# Reading a minibinder's interface with an SLT domain protein

The surface in question is a patch of helices and loops, with charged, polar and aromatic side chains, on a transglycosylase SLT domain-containing protein from Pseudomonadota. All structures and binding outcomes here are computed predictions, not measurements.

Target: MAQNALKNQSGTLSNANDKKKEVVSVDDAKRLKEIRAIVKNSNLSSLDDNLIICQVYMESRFNERSGENEHSARGLMQMQRNAVRQVYKYRVKKNTGKSARDKDLPDIYAKADAFYNSEKIYEESDNIKIGTEYMQYWIDRNKNDIVQAYKDYRGKENGIYYNKIKVCADKLSGDPNNMQLLRDMVDVKK

Starting 63-residue minibinder: MINLTELDEDQLFDLAVEMNRELYADEEDDDDAGGDDDEPSEGPPRTKWEFYRLLRRLRAAQQ

In silico complex, binder last:
């Protein structure tokens, strides 16, 4: 028993798999575990982490550089310039209790744009923090109606975005390391 | 009927969100991972941000 376990471990490392096991760095199960750890430490919303994990996969397929040199939505949660600006306004309202004044918007937007235009937009924790803050903005605006918050985050009213994420998150809660659940959520063939 | 000069920034954005919801409630969601909000719009407003920019221009014209 013990020798078989050691042999299996040793055989995996040394032996029949001289082939490109280096692609294991893209091992989806390992990536899912990494993302879960980042979300645990970076989720600034009231939403369950499994909802955020599924949302991140929907948005970027866990690619922290998604959108680079392709479009204006950037990083793990595909943050757009205007969404980042809205988070910066939301922070002002939280801190002061009042809407940002029109005369203060240029400074607020300059700070938001500086973040959006920096490498920080692609940093995994920073992106998830600002993305989940954007979700929380919509949750607050909609008085804890999370279904409507997801519609507003997505910009579509049909509810498909939330329905896919919710089904995936429910399955993931019962099977937390199963990367196939995430692939199934985004597979158009189904 | 709405006097835009009486709305603060949050109320103006809320109006933009409501206009977008009302006009596009039945559009199907696509799996498009992104959009390009830096691209100029060539038609009527299609997003809450385009409605918001329109409303800001209209409010400024009313002042």

Each step changes binder residues in the best design so far, and only improvements carry forward.

## Step 1

The starting design has no reliable placement on the target. Is there any binding benefit from changing aspartate 8 to alanine and glutamate 27 to threonine in loops, plus aspartate 14 to tryptophan in helix 1?

None; together they are a predicted liability. The binder remains unplaced, so contacts offer no explanation.

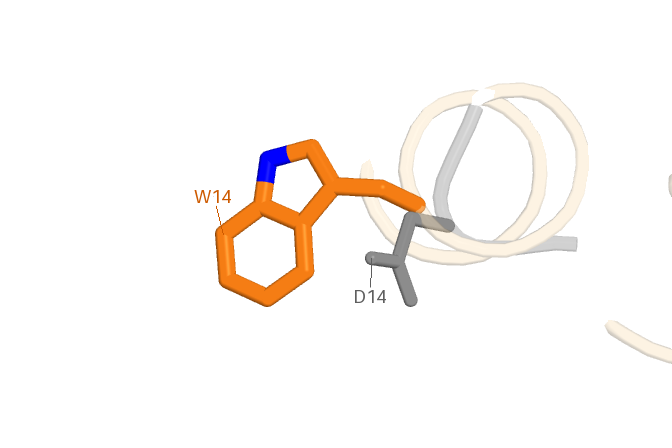
Aspartate 14 to tryptophan, old side chain gray and new orange, with no target residue (otherwise blue) near enough to draw. In every panel, a dashed line is a polar contact in that particular model; the text follows the consensus of the predictions, so the two can differ.

## Step 2

Is binding impaired by changing phenylalanine 13 to histidine in helix 1 and loop aspartate 36 to tyrosine?

Yes, the prediction is weaker binding, again with no trustworthy contacts to interpret.

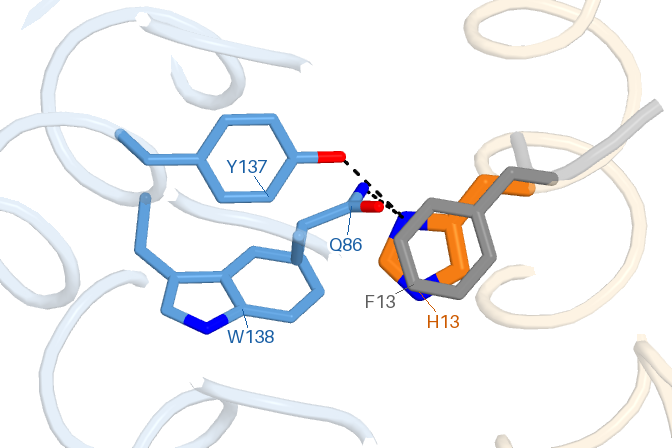
Phenylalanine 13 to histidine, with target Gln86, Tyr137 and Trp138.

## Step 3

What do two loop changes, aspartate 8 to lysine and alanine 33 to glutamate, do to binding?

Nothing notable; predicted binding holds steady, and placement stays uncertain.

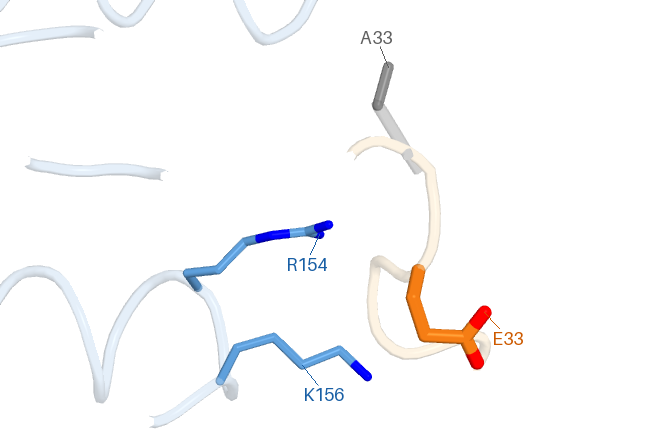
Alanine 33 to glutamate, with target Arg154 and Lys156.

## Step 4

If we change only alanine 33 to aspartate, should we expect improvement?

No, expect no meaningful difference. The added charge leaves the binder's position unresolved.

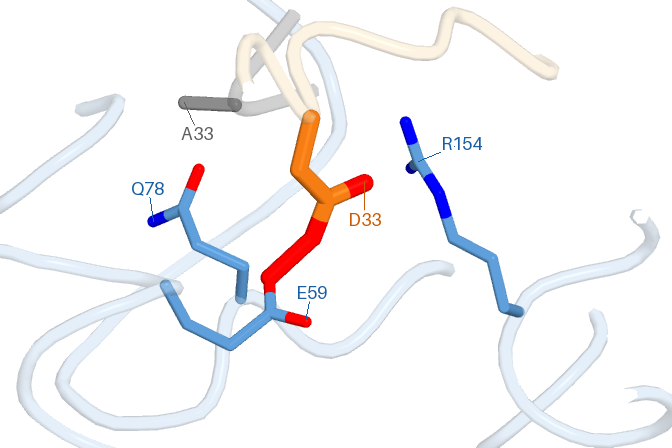
Alanine 33 to aspartate, with target Glu59, Gln78 and Arg154.

## Step 5

Does binding benefit from changing valine 17 to methionine in helix 1, with glutamate 27 to serine and aspartate 30 to glycine in the loop?

Neither benefit nor harm is predicted, and no dependable interface emerges.

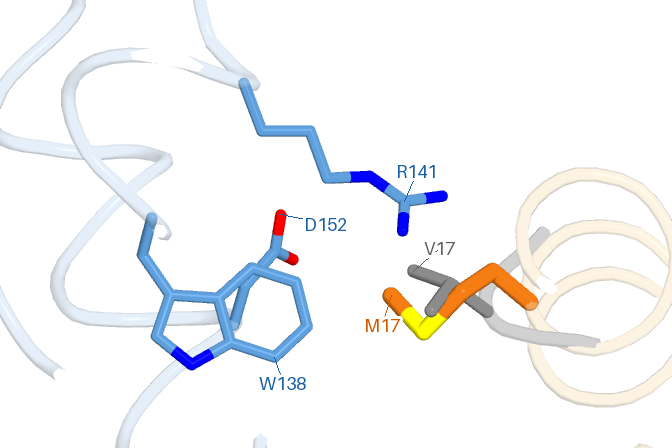
Valine 17 to methionine, with target Trp138, Arg141 and Asp152.

## Step 6

Is binding impaired by changing glutamate 9 to aspartate in helix 1?

Not at all; predicted binding is greatly enhanced, and the change is kept. The binder now has a credible placement, with Asp9 forming a salt bridge to target Lys89 and resting against Leu105, despite the nearby negative Asp102. Being one carbon shorter probably lets the acid fit this spot.

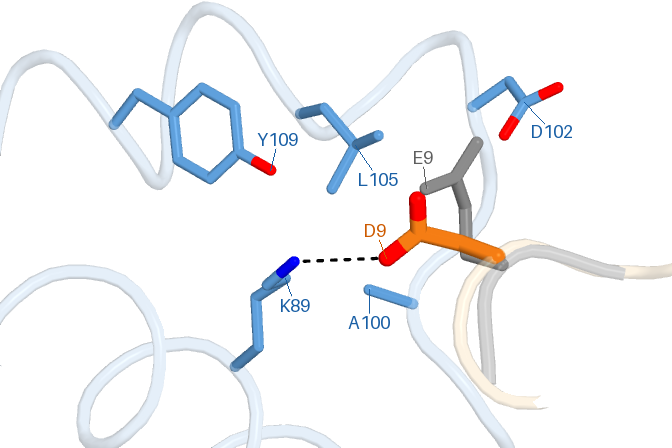
Glutamate 9 to aspartate, with target Lys89, Asp102 and Leu105.

## Step 7

Binder Asn20 (helix 1) and Ala33 (loop) make no lasting target contact. What does changing asparagine 20 to arginine and alanine 33 to aspartate do?

It strengthens predicted binding, and both carry forward. Asp33 hydrogen-bonds to target Asn82, while Arg20 finds no regular partner. The binder shifts, gaining contacts with target Ser99 and Arg154 and losing others. Asp33, neutral in step 4, may help only once the binder is seated, but its effect is not isolated here.

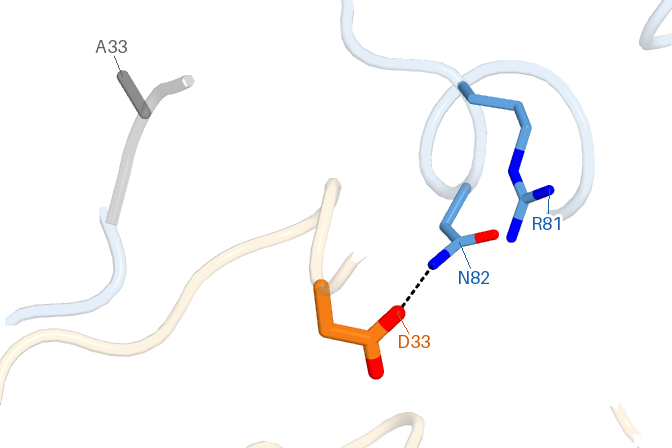
Alanine 33 to aspartate, with target Arg81 and Asn82.

## Step 8

Binder Lys48, in helix 2, lies against target Trp138. If we change lysine 48 to proline, should we expect improvement?

No, expect a decline. Proline loses that contact, and the binder shifts. A long, positive side chain likely suits the tryptophan ring better.

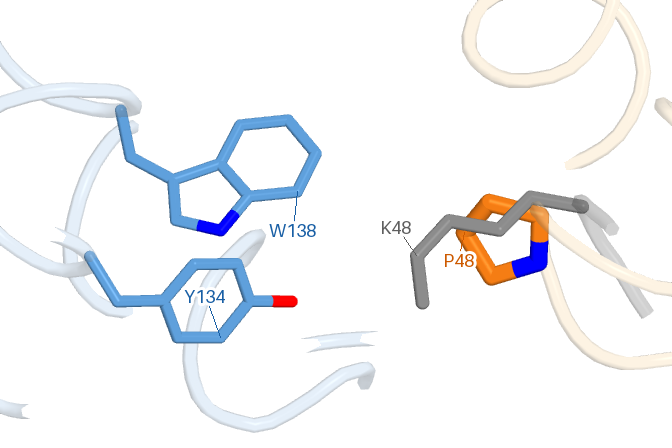
Lysine 48 to proline, with target Tyr134 and Trp138.

## Step 9

The binder's loop Asp32 hydrogen-bonds to target Ser72 and touches Gln80. Is there any benefit from changing aspartate 32 to glycine?

No benefit and no harm, as modelled. Glycine's backbone hydrogen-bonds to target Gln80 and Asn82, perhaps offsetting the lost side chain.

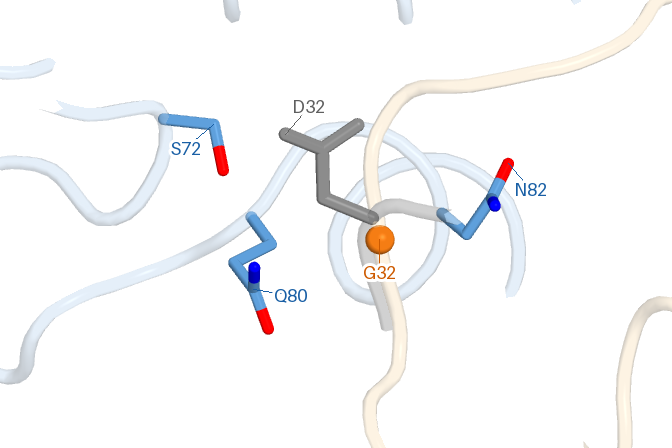
Aspartate 32 to glycine, with target Ser72, Gln80 and Asn82.

## Step 10

In the binder's loop, Ala25 grazes target Glu157 and Gly35 grazes Arg81. Is binding impaired by changing alanine 25 to proline and glycine 35 to aspartate?

Yes, severely, in the prediction, and placement becomes unreliable. Both changes restrict the backbone, possibly disturbing the loop's shape.

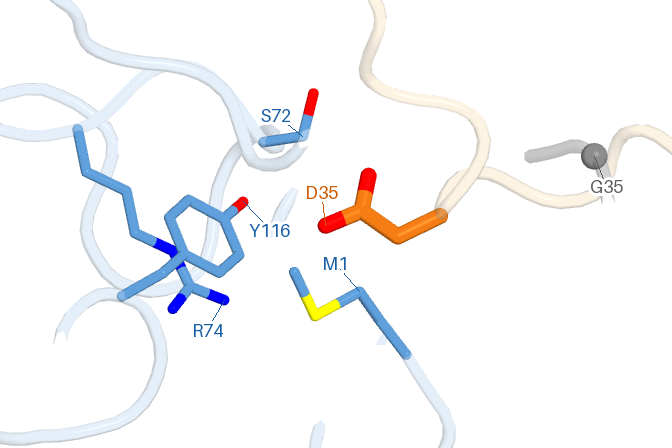
Glycine 35 to aspartate, with target Ser72, Arg74 and Tyr116.

## Step 11

Binder Phe13 touches target Gln86; binder Arg21 (helix 1) forms salt bridges with target Asp152 and Glu157, and loop Glu28 with target Arg154. What does changing phenylalanine 13 to tyrosine, arginine 21 to tyrosine and glutamate 28 to lysine do?

It greatly weakens predicted binding, leaving no dependable interface. Removing one paired charge and reversing another is a plausible cause.

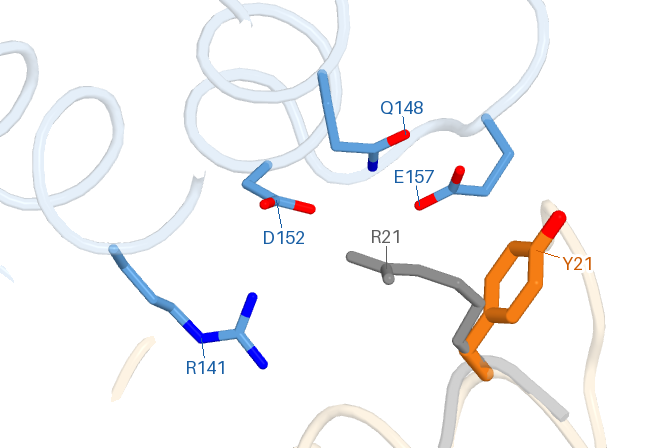
Arginine 21 to tyrosine, with target Arg141, Asp152 and Glu157.

## Step 12

Binder Asp10 (helix 1) pairs with target Lys93 and hydrogen-bonds to Ser99; Phe13 meets target Gln86, and loop Asp29 bonds backbone to backbone with target Gly155. Should we expect improvement from changing aspartate 10 to tyrosine, phenylalanine 13 to leucine and aspartate 29 to histidine?

No, expect a steep decline. The binder cannot be placed reliably. Losing Asp10's salt bridge may contribute, though any of the three could be responsible.

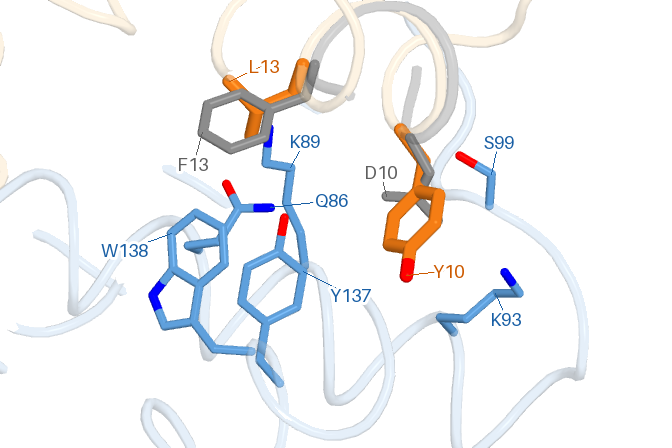
Aspartate 10 to tyrosine and phenylalanine 13 to leucine, with target Gln86, Lys93 and Ser99.

## Step 13

Binder Asp8 touches target Ser99, Asp30 hydrogen-bonds to target Gln80, and Tyr52 (helix 2) to target Lys89 and Tyr109. Does binding benefit from changing aspartate 8 to asparagine, aspartate 30 to glutamine and tyrosine 52 to methionine?

No, the set is a predicted liability. The binder sits differently, with Asn8 and Gln30 only brushing the target and Met52 disengaged. The missing tyrosine hydroxyl may be partly to blame.

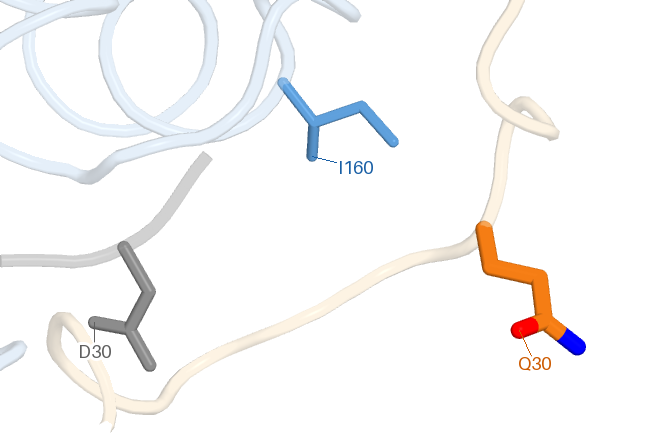
Aspartate 30 to glutamine, with target Ile160.

## Step 14

Binder Gly35 skims target Arg81, while Trp49 (helix 2) rests on target Asn82, Gln86 and Tyr109. Is binding impaired by changing glycine 35 to aspartate and tryptophan 49 to phenylalanine?

No, predicted binding is preserved. The binder shifts; Phe49 retains only target Asn82, and Asp35's backbone hydrogen-bonds to target Gln80. Tolerance of Asp35 here casts suspicion on the proline in step 10.

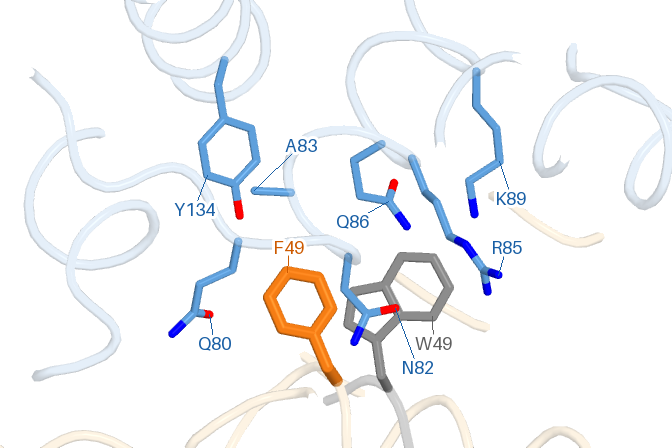
Tryptophan 49 to phenylalanine, with target Asn82, Arg85 and Gln86.

## Step 15

With the same three tryptophan contacts at stake, what does changing tryptophan 49 to leucine do?

It sharply weakens predicted binding. Like phenylalanine, leucine keeps only target Asn82, so that contact cannot explain the difference. A flat aromatic ring may matter, although phenylalanine came paired with another change.

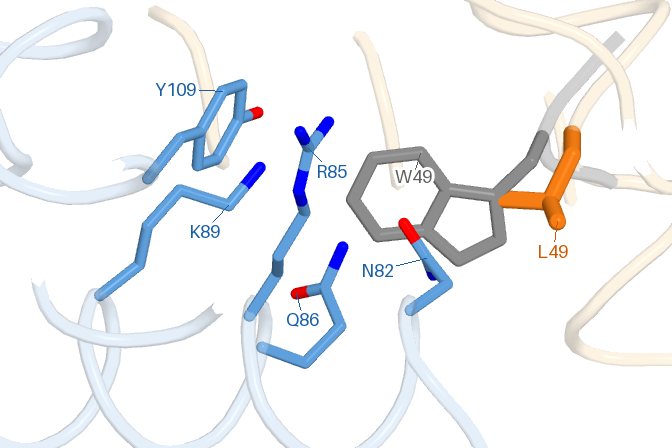
Tryptophan 49 to leucine, with target Asn82, Gln86 and Tyr109.

## Step 16

Binder Asp10 engages target Lys93 and Ser99, and Lys48 leans on target Trp138. If we change aspartate 10 to valine and lysine 48 to phenylalanine, should we expect improvement?

No, expect a large decline. Placement becomes uncertain, suggesting that at least one position needs its charged side chain.

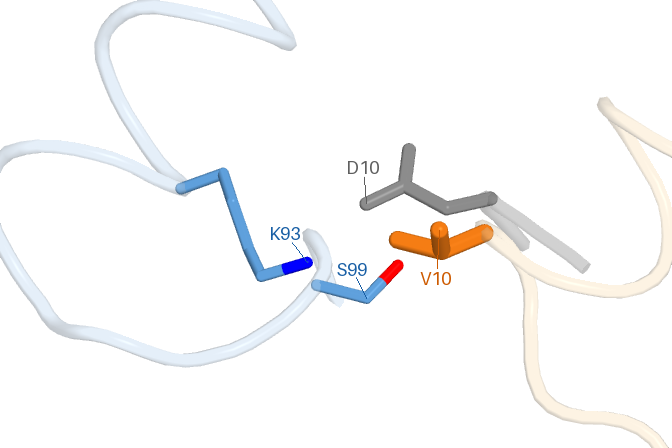
Aspartate 10 to valine, with target Lys93 and Ser99.

## Step 17

Binder Asp30 and Asp32 hydrogen-bond to target Gln80 and Ser72 respectively, and Lys48 touches target Trp138. Is there any benefit from changing aspartate 30 to histidine, aspartate 32 to glycine and lysine 48 to arginine?

Yes, a predicted benefit, and all three are kept. Arg48 retains target Trp138 and adds hydrogen bonds to Tyr134 and the Asp152 backbone. Gly32's backbone bonds to target Gln80, Arg81 and Asn82, while His30 hardly reaches Gln80. Since Gly32 alone is neutral, arginine's hydrogen-bonding guanidinium is a likely, unproven, contributor.

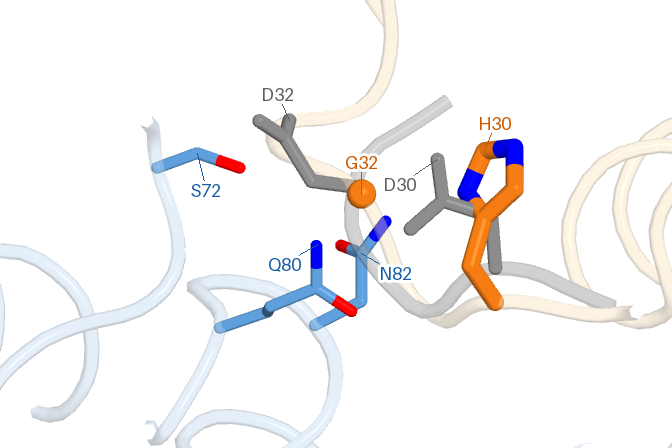
Aspartate 32 to glycine and aspartate 30 to histidine, with target Ser72, Gln80 and Asn82.

## Step 18

Binder Asp9 and Asp14 pair with target Lys89 and Arg141 respectively, and Arg48 contacts target Tyr134, Trp138 and Asp152. Is binding impaired by changing aspartate 9 to glutamate, aspartate 14 to glutamate and arginine 48 to glutamine?

Yes, predicted binding suffers badly. The binder shifts, and Glu14 keeps its salt bridge, but Glu9 loses target Lys89 and Gln48 keeps only the bond to target Asp152. Undoing step 6 probably contributes.

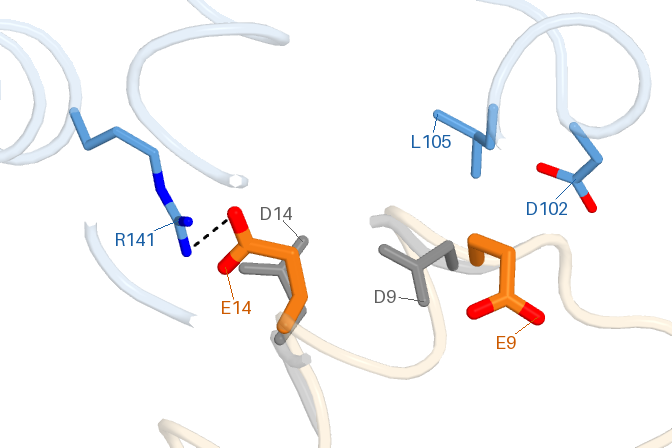
Aspartates 9 and 14 to glutamate, with target Asp102, Leu105 and Arg141.

## What this target wants

The overall best, from step 17, is predicted to bind far better than the start: MINLTELDDDQLFDLAVEMRRELYADEEDHDGDGGDDDEPSEGPPRTRWEFYRLLRRLRAAQQ

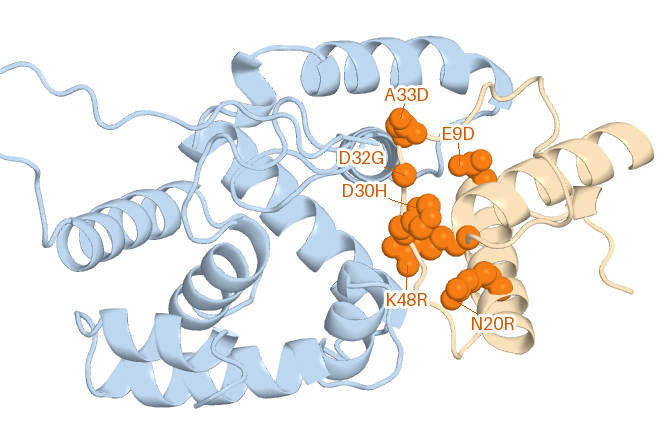
The final complex, target pale blue and binder pale orange, with side chains differing from the start as orange spheres.

In binder helix 1, the predictions favor aspartate at 9, the best-supported choice, facing target Lys89. They also appear to favor acids at 10 and 14, facing target Lys93 and Arg141, and arginine at 21, facing target Asp152 and Glu157. Phe13 and Val17 supply packing.

In the loop, the favored design pairs Glu28 with target Arg154 and offers backbone hydrogen bonds from positions 29, 31 and 32. In helix 2, it sets arginine at 48 against target Trp138, an aromatic ring at 49 and a hydrogen-bonding tyrosine at 52.

The predictions disfavor glutamate at 9, proline at 48 and leucine at 49. Less certainly, because these changes come in groups, they argue against proline at 25 and against removing the paired charges at 10, 21 and 28.